The target is the DOMON-like domain-containing protein from Pseudomonadota.

Target sequence: MTCWPLRPHPATPGTAVHRLDVSLADAPDGWRLSYRLVGALHALRLPAPAEHPGPTDGLWRHTCFEAFVGTAGHPRYREFNFSPSGDWAAYAFSAERQRDPAAPTGPAPRIACAHDARTLTLDVWLPADALPATGGLLGLSAVVETTDGTLSYWALAHPRAQPDFHHPAGWTARVPDNRRP

Starting binder, a 73-residue minibinder: MREEKIKEFFEKLFKKFYEKGYEVKNYFKIMKEAKKKFKEEFGMNDELEELFLDFFFDEGLEFFEALKEREKQ

Computed backbone of the complex, before any changes:
């Protein structure tokens, strides 16, 4: 299991969030991503649980957690968005910001979200083929909305002066090679 | 062409914003002011909002880098 802190982009300071980290661990049928946010949760706007969670566009307009998955030296990548509501999105790209809607996005992730007054935990179970077997790079990020409607952008790294989760220089985490006993 | 006019709009606007002394941390203030001026110039509907976001990002690349560089000095 590996764990990384996310940092707020300097353009969008996140004053209600004390800490935001993400861990990646093995799971029986794939991978488990766990996002943990510690802060003044009463000051955050969290999407309510969806009655029928499913694929949904535009989740980034509200609090959501994200993973960008690429392979070193290759232009193709995938973006996953995970909402506290249980809604999700998966997109394939042929190159930076160039959507490839014909490419398969894989099976639906399973999402569980729990929170109390100070801590939100979002767990995501991804199938084994959601991450590359070798040479995998992860961009881990989050959008956090406060009750006044402003957003803060959190990521492993921020390579541009404006928020840009799609820039591969910000995908500084590595997927473990070869999940073998 | 409308896209040429939008590009010229952002070039002029970001030059003015640079001269006003904005900082990178003013990102949402900059976006809000830009959207207000964009709406005054071009109007607003779903298509125009998508164009606004696309051009704000693309034309903002050099602008926000210039702000960041100025703040280092």
């Amino acid at each position: 299991m590996t764990c990384w802190p996310l940092r707020p982009h300097p353009a969008t300071p996140g004053t209600a969030v004390h800490r935001l980290d993400v861990s990646l661990a093995d799971a029986p049928d794939g991978w488990r991503l766990s996002y943990r946010l510690v802060g003044a949760l009463h000051a955050l706007r969290l999407p309510a649980p969806a009655e029928h969670p499913g694929p949904t566009d535009g989740l980034w307009r509200h609090t959501c957690f994200e993973a960008f998955v690429g392979t070193a030296g290759h232009p193709r990548y995938r973006e996953f968005n995970f909402s506290p509501s249980g809604d999700w999105a998966a997109y394939a790209f042929s190159a930076e910001r160039q959507r490839d809607p014909a490419a398969p996005t894989g099976p639906a992730p399973r999402i569980a979200c729990a929170h109390d007054a100070r801590t939100l935990t979002l767990d995501v179970w991804l199938p084994a083929d959601a991450l590359p077997a070798t040479g995998g790079l992860l961009g881990l990020s989050a959008v956090v909305e406060t009750t006044d409607g402003t957003l803060s952008y959190w990521a492993l790294a921020h390579p541009r002066a404006q928020p840009d989760f799609h820039h591969p220089a910000g995908w500084t985490a590595r997927v473990p090679d070869n999940r073998r006993p | 062409m409308r896209e040429e006019k939008i590009k010229e709009f952002f070039e002029k606007l970001f030059k003015k914003f640079y001269e006003k002394g904005y900082e990178v941390k003013n990102y949402f203030k900059i976006m809000k002011e830009a959207k207000k001026k964009f709406k005054e110039e071009f109007g607003m509907n779903d298509e125009l909002e998508e164009l606004f976001l696309d051009f704000f990002f693309d034309e903002g690349l050099e602008f926000f880098e210039a702000l960041k560089e100025r703040e280092k000095q």

The structures described here are models, and every effect on binding is a prediction scored from those modelled interfaces, not a measurement.

The first trial makes the edit E65L on the binder's third helix. In the starting design, E65 hydrogen-bonds to the backbone of the target's A161 and also rests against that residue. The edit is predicted to weaken binding greatly, so the starting design remains the incumbent. With L65 the model finds no placement it can trust. A likely reason is that leucine, being uncharged and nonpolar, cannot replace the hydrogen bond that glutamate makes.

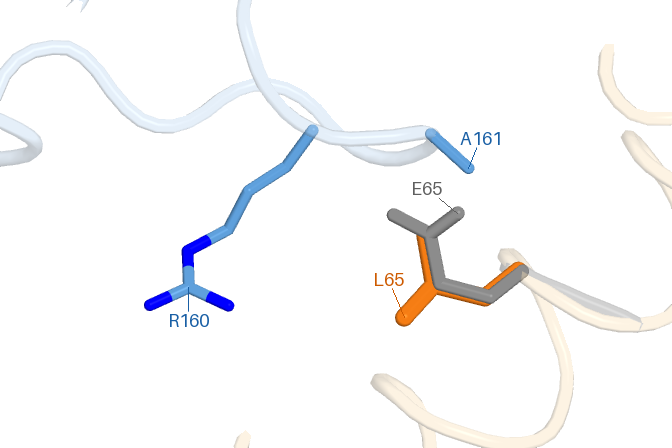
E65L, laid onto the earlier design's pose, with the old side chain in gray, the new one in orange and the target's R160 and A161 in blue. Only one of the repeated predictions is pictured each time, with dashes for its possible hydrogen bonds; the text follows the consensus of the predictions, so the two can differ.

The second trial combines F28I/F56L/E65D. On the binder's second helix, F28 lies against the target's T12, L151 and Y153; on the third, F56 only grazes Q162, while E65 holds A161 as before. Together the edits are predicted to weaken binding, and the incumbent stays. None of the three new residues has a reliably placed contact. Isoleucine lacks phenylalanine's aromatic ring and aspartate is shorter than glutamate, so either could plausibly contribute, but the trial cannot separate them.

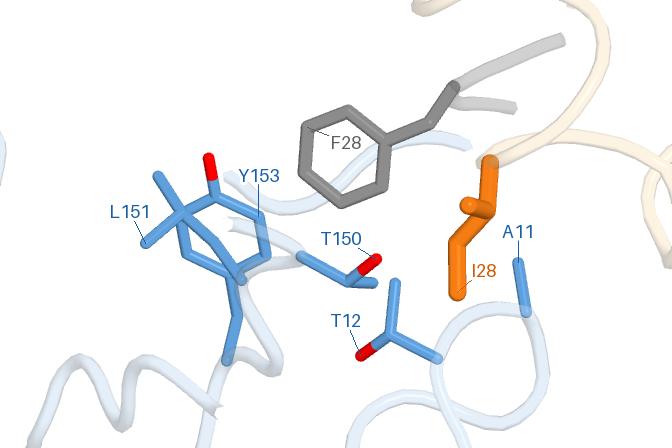
F28I beside the target's A11, T12, T150, L151 and Y153.

Next comes F57H, on the third helix. F57 packs against the target's R97, Q162 and D164, and its backbone hydrogen-bonds to Q162. The edit is predicted to strengthen binding, and H57 is carried forward. The backbone hydrogen bond survives, as does the packing on R97 and D164, and the histidine side chain adds a hydrogen bond to Q162. The gain probably reflects a ring that is polar as well as aromatic, set among polar and charged neighbors.

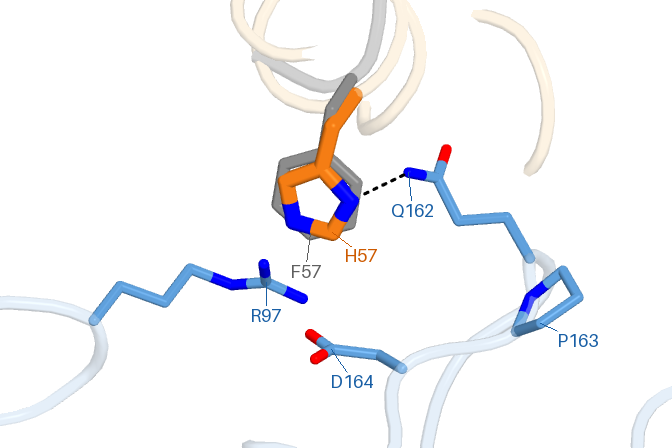
F57H beside the target's R97, Q162, P163 and D164.

The fourth trial returns to the same position with H57N, putting at stake the histidine's packing on R97 and D164 and both of its hydrogen bonds to Q162. This edit is predicted to weaken binding greatly, so H57 stays in the incumbent. The model no longer settles on a dependable pose. Asparagine is polar too, but it is smaller and has no ring, which suggests that polarity alone does not satisfy this site.

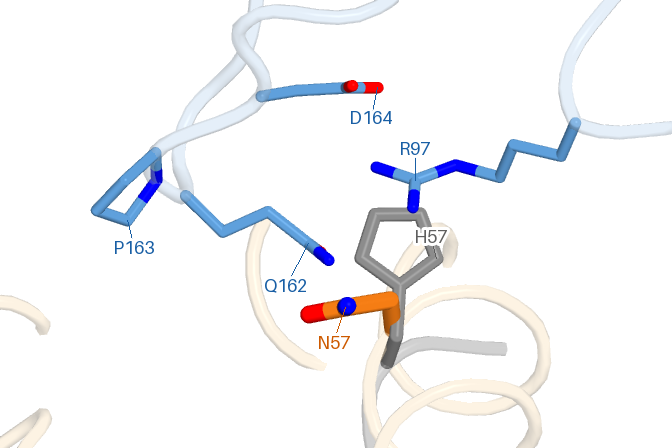
H57N beside the target's R97, Q162, P163 and D164.

L61I follows, one turn further along the third helix, where L61 packs against the target's R160. The prediction is stronger binding, and I61 joins H57 in the incumbent. Isoleucine meets the same residue, R160, as leucine did. The two side chains are equally nonpolar and differ only in where they branch, so the listed contacts do not explain the gain.

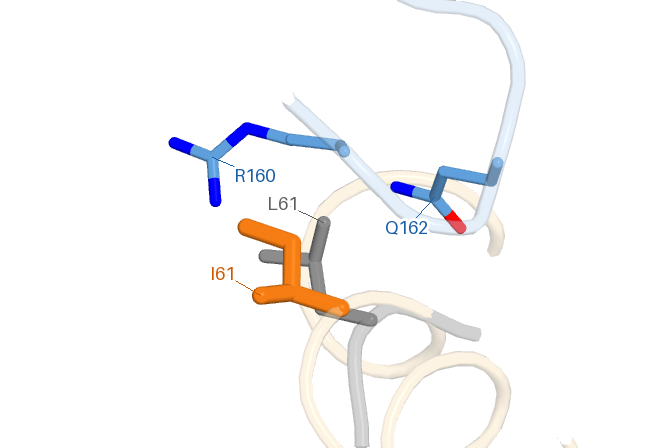
L61I beside the target's R160 and Q162.

In the sixth trial, Y27F removes a hydroxyl group from the second helix. Y27 sits against the target's A11, T12, Q162 and P163. Binding is predicted to weaken, and the incumbent keeps its tyrosine. F27 retains all four contacts and even reaches Y153, so lost packing cannot be the explanation. The missing polar hydroxyl may matter, although no hydrogen bond from it appears in the model.

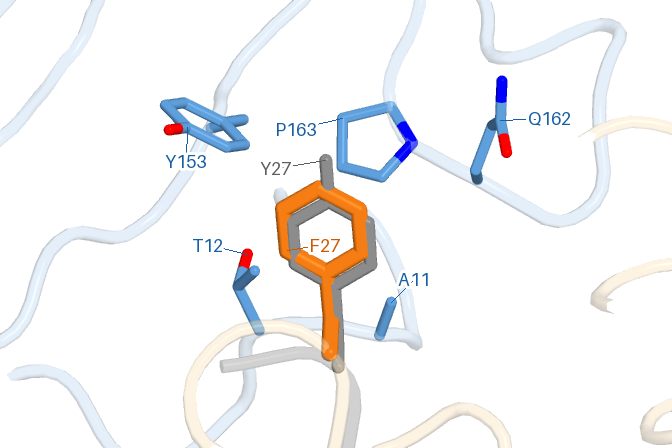
Y27F beside the target's A11, T12, Y153, Q162 and P163.

The seventh trial makes the opposite exchange, F64Y, on the third helix. F64 packs against the target's A161 and Q162. This edit, too, is predicted to weaken binding, and F64 remains. Y64 touches the same two residues, so the contacts give no direct cause; the added hydroxyl, bulkier and more polar, may simply fit less well here.

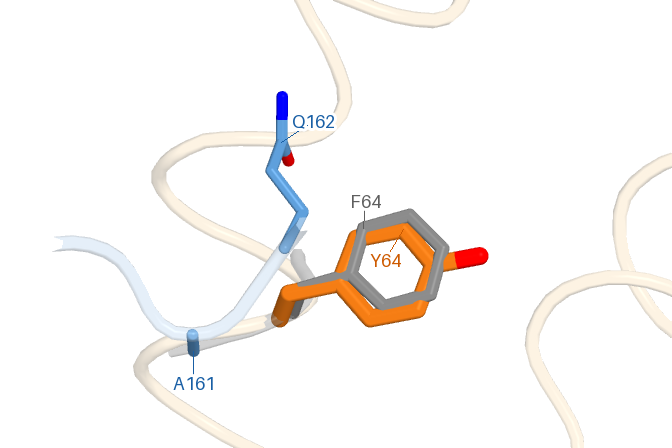
F64Y beside the target's A161 and Q162.

The eighth trial makes three edits at once, F28R/M31K/K68R. F28 packs on the target's T12, L151 and Y153, M31 has no steady partner, and K68 rests on A161. The combination is predicted to strengthen binding, and all three edits are carried forward. R28 keeps T12 and hydrogen-bonds to the backbone of P13 and L151, K31 lightly meets Y153, and R68 stays on A161 while hydrogen-bonding to the backbone of P159. Elsewhere, H57 gives up its side-chain hydrogen bond to Q162 and E65 its packing on A161. The new hydrogen bonds probably outweigh these losses, but how much each edit contributes is unknown.

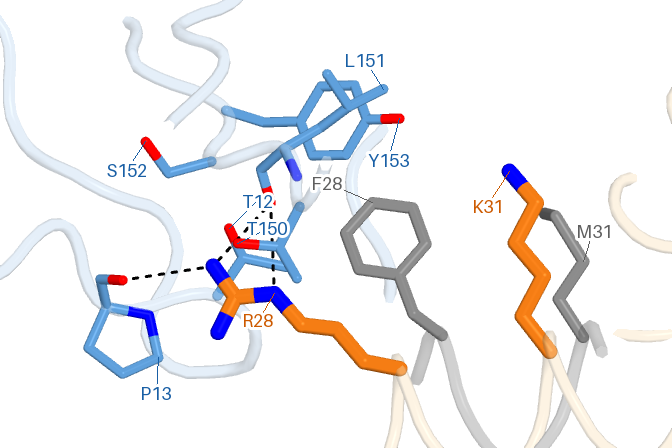
F28R and M31K beside the target's T12, P13, T150, L151, S152 and Y153.

With that new incumbent, H57F puts phenylalanine back at position 57. There H57 now hydrogen-bonds to the target's R97 and D164 and packs on both, while its backbone still bonds to Q162. The edit is predicted to weaken binding greatly, and the histidine stays. F57 keeps the backbone bond but turns to Y153 and P163, losing R97 and D164. A nonpolar ring cannot make the side-chain hydrogen bonds that histidine makes, which likely accounts for much of the drop.

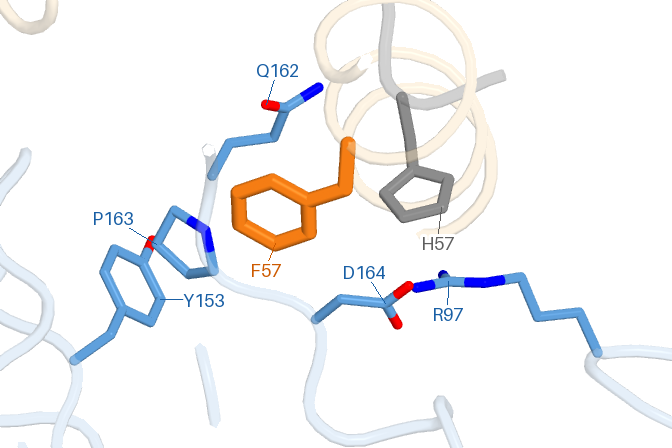
H57F beside the target's R97, Y153, Q162, P163 and D164.

The tenth trial joins K16E/E19D/L53Y. K16 and E19, on the first helix, have no steady contact with the target; L53, on the third, packs against W60. Predicted binding is about the same, and the incumbent is left as it was. Y53 covers R61 as well as W60, and K31 gains a hydrogen bond to Y153, but V24 loses its packing on A11. These gains and losses may roughly cancel.

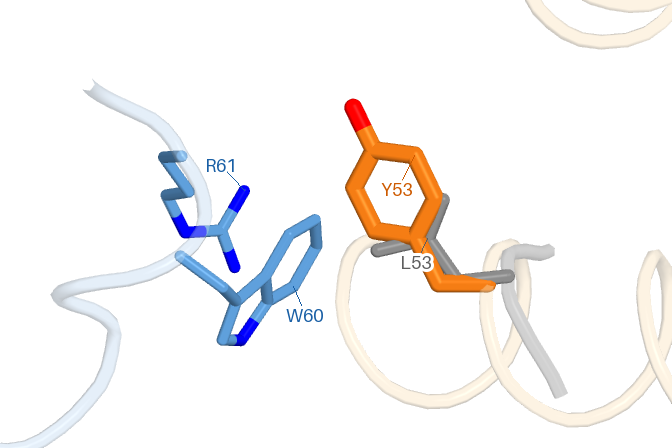
L53Y, from the triple edit, beside the target's W60 and R61.

L53Y is then tried alone, again replacing a leucine that packs on the target's W60. It is predicted to leave binding essentially unchanged, and L53 is retained. Y53 still packs on W60, this time without R61, while K31 again bonds to Y153 and V24 again leaves A11. Both side chains can offer W60 a nonpolar surface, which may be why the site accepts either.

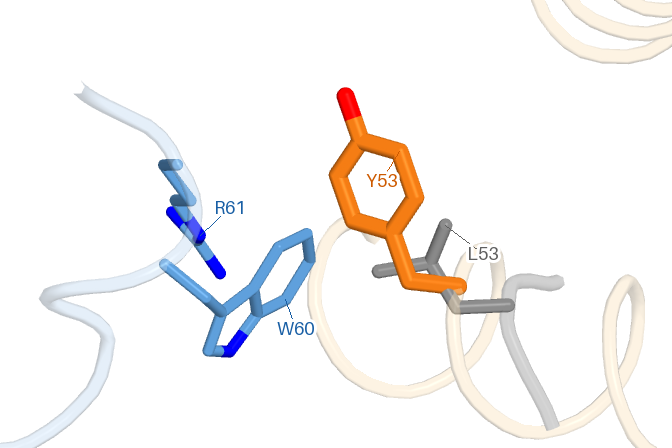
L53Y, made alone, beside the target's W60 and R61.

K20E reverses a charge on the first helix, at a residue with no steady target contact. The predicted effect is negligible, and K20 stays. E20 also finds no partner on the target, which fits a position away from the interface.

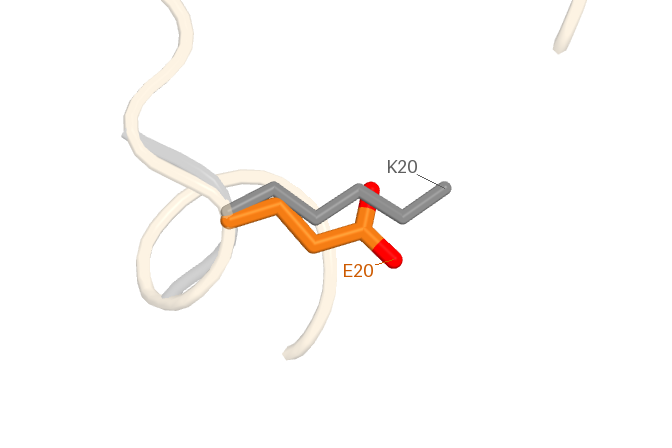
K20E, with no target residue close enough to be drawn.

The thirteenth trial is E49M, on the third helix, where E49 forms a salt bridge with the target's R61. The edit is predicted to weaken binding greatly, and E49 is kept. No trustworthy pose emerges with M49. Methionine carries no charge and so cannot pair with the arginine, the likeliest reason for the loss.

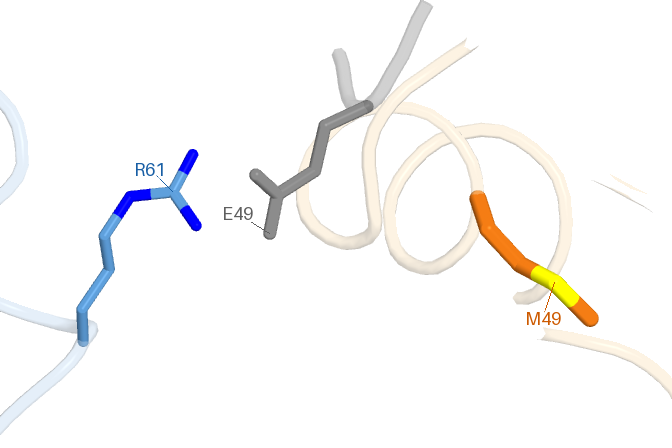
E49M, laid onto the earlier design's pose, beside the target's R61.

E11K/N26D/L53Y comes next. E11, on the first helix, and N26, in a loop, have no steady target contacts, while L53 packs on W60. Taken together, the edits are predicted to make no real difference, and the incumbent stands. K11 and D26 remain without partners, and Y53 stays on W60. K31 once more gains its bond to Y153 as V24 loses A11, the same exchange seen with L53Y alone.

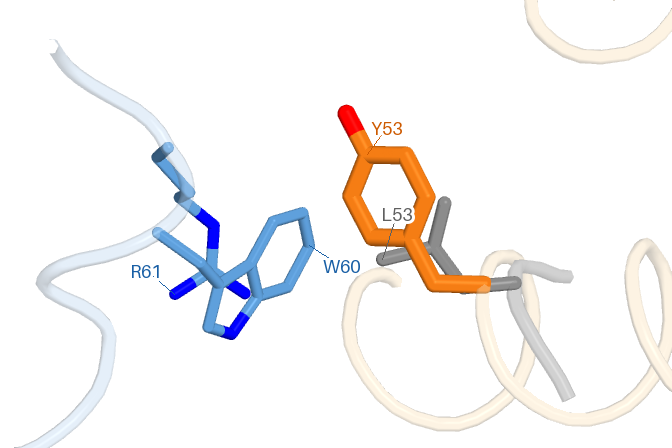
L53Y, from the edit with E11K and N26D, beside the target's W60 and R61.

K16E is now tested by itself, at a first-helix residue that has no steady contact with the target. Predicted binding barely moves, and K16 remains. E16 makes no contact either, so even a reversed charge seems to matter little here.

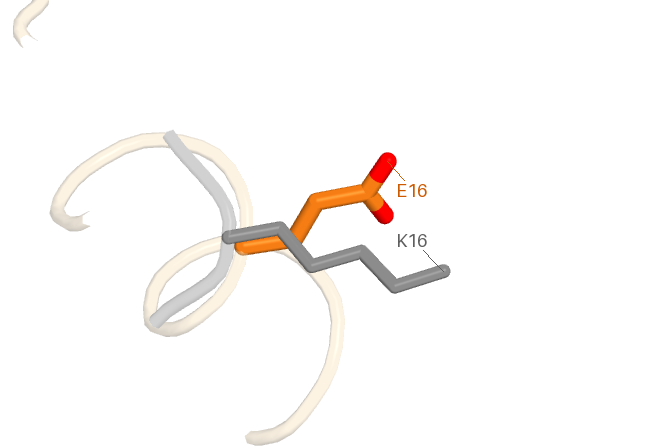
K16E, with no target residue close enough to be drawn.

N26D, also made alone, adds a negative charge to a loop residue without a steady target contact. It is predicted to neither help nor harm binding appreciably, and N26 stays. D26 likewise reaches nothing on the target, consistent with a tolerant position.

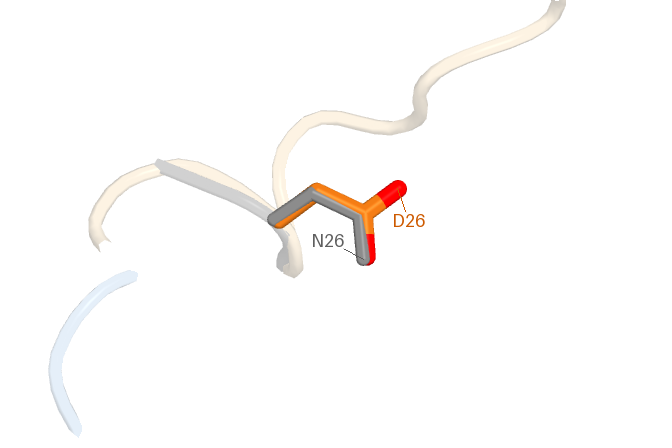
N26D, with no target residue close enough to be drawn.

In the seventeenth trial, R68F alters the third helix where R68 hydrogen-bonds to the backbone of the target's P159 and packs on A161. Binding is predicted to weaken, and the arginine is kept. F68 still covers A161 but loses the bond to P159, and V24 no longer packs on A11. Phenylalanine's side chain cannot hydrogen-bond, a probable part of the cost.

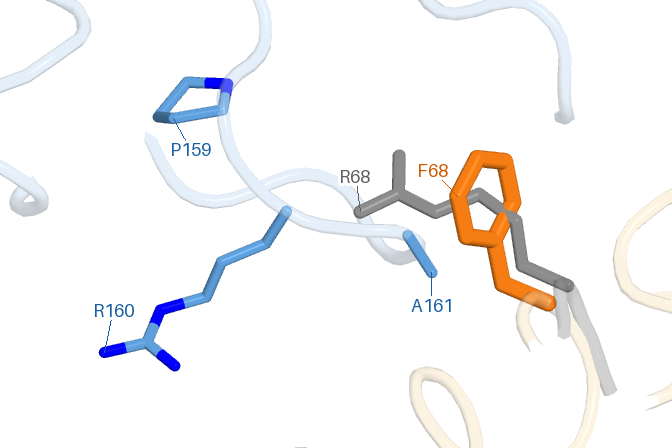
R68F beside the target's P159, R160 and A161.

F64I revisits the phenylalanine that packs on the target's A161 and Q162. It is predicted to weaken binding greatly, and F64 stays in place. The model cannot place I64 with any confidence. Isoleucine is nonpolar but not aromatic, so the ring itself probably matters here.

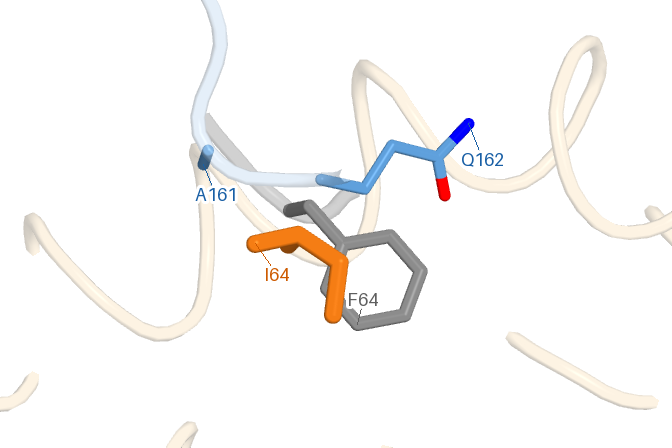
F64I beside the target's A161 and Q162.

The overall best is therefore the design from the eighth trial, which carries F28R/M31K/F57H/L61I/K68R and is predicted to bind far more strongly than the starting design.

Final binder: MREEKIKEFFEKLFKKFYEKGYEVKNYRKIKKEAKKKFKEEFGMNDELEELFLDFFHDEGIEFFEALREREKQ

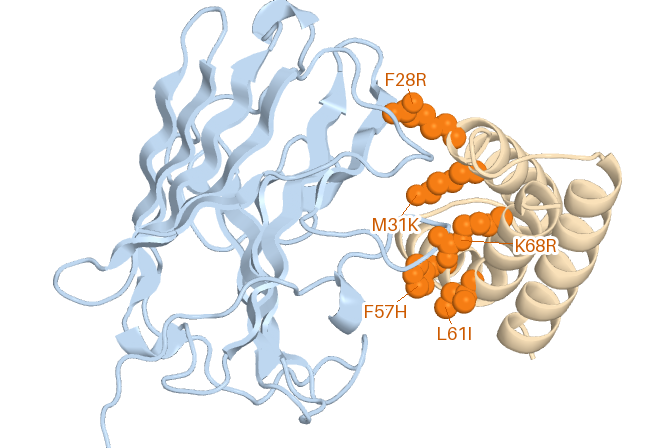
The whole final complex, with the target in pale blue, the binder in pale orange and the side chains that differ from the start as orange spheres.

The predictions favor a binder whose third helix carries most of the interface. Position 57 wants histidine, both polar and aromatic, near R97, Q162 and D164; asparagine and phenylalanine each fall well short. Position 64 wants phenylalanine against A161 and Q162, since tyrosine is predicted to be worse and isoleucine much worse. Position 49 needs a negative charge to pair with R61, and position 65 favors glutamate for the backbone of A161; leucine fails there, while aspartate was tried only alongside other edits. Isoleucine is preferred to leucine at 61, facing R160, and either leucine or tyrosine serves at 53, against W60.

On the second helix, tyrosine is favored over phenylalanine at 27. Arginine at 28 and 68 can hydrogen-bond to the target's backbone, and phenylalanine at 68 is predicted to be worse, but the benefit of introducing these arginines was seen only in combination with M31K. Positions 16, 20 and 26 tolerate the changes tried and offer little to gain. Above all, the predictions advise against giving up a charged or hydrogen-bonding side chain at the interface for a purely nonpolar one, as at 49, 57, 65 and 68.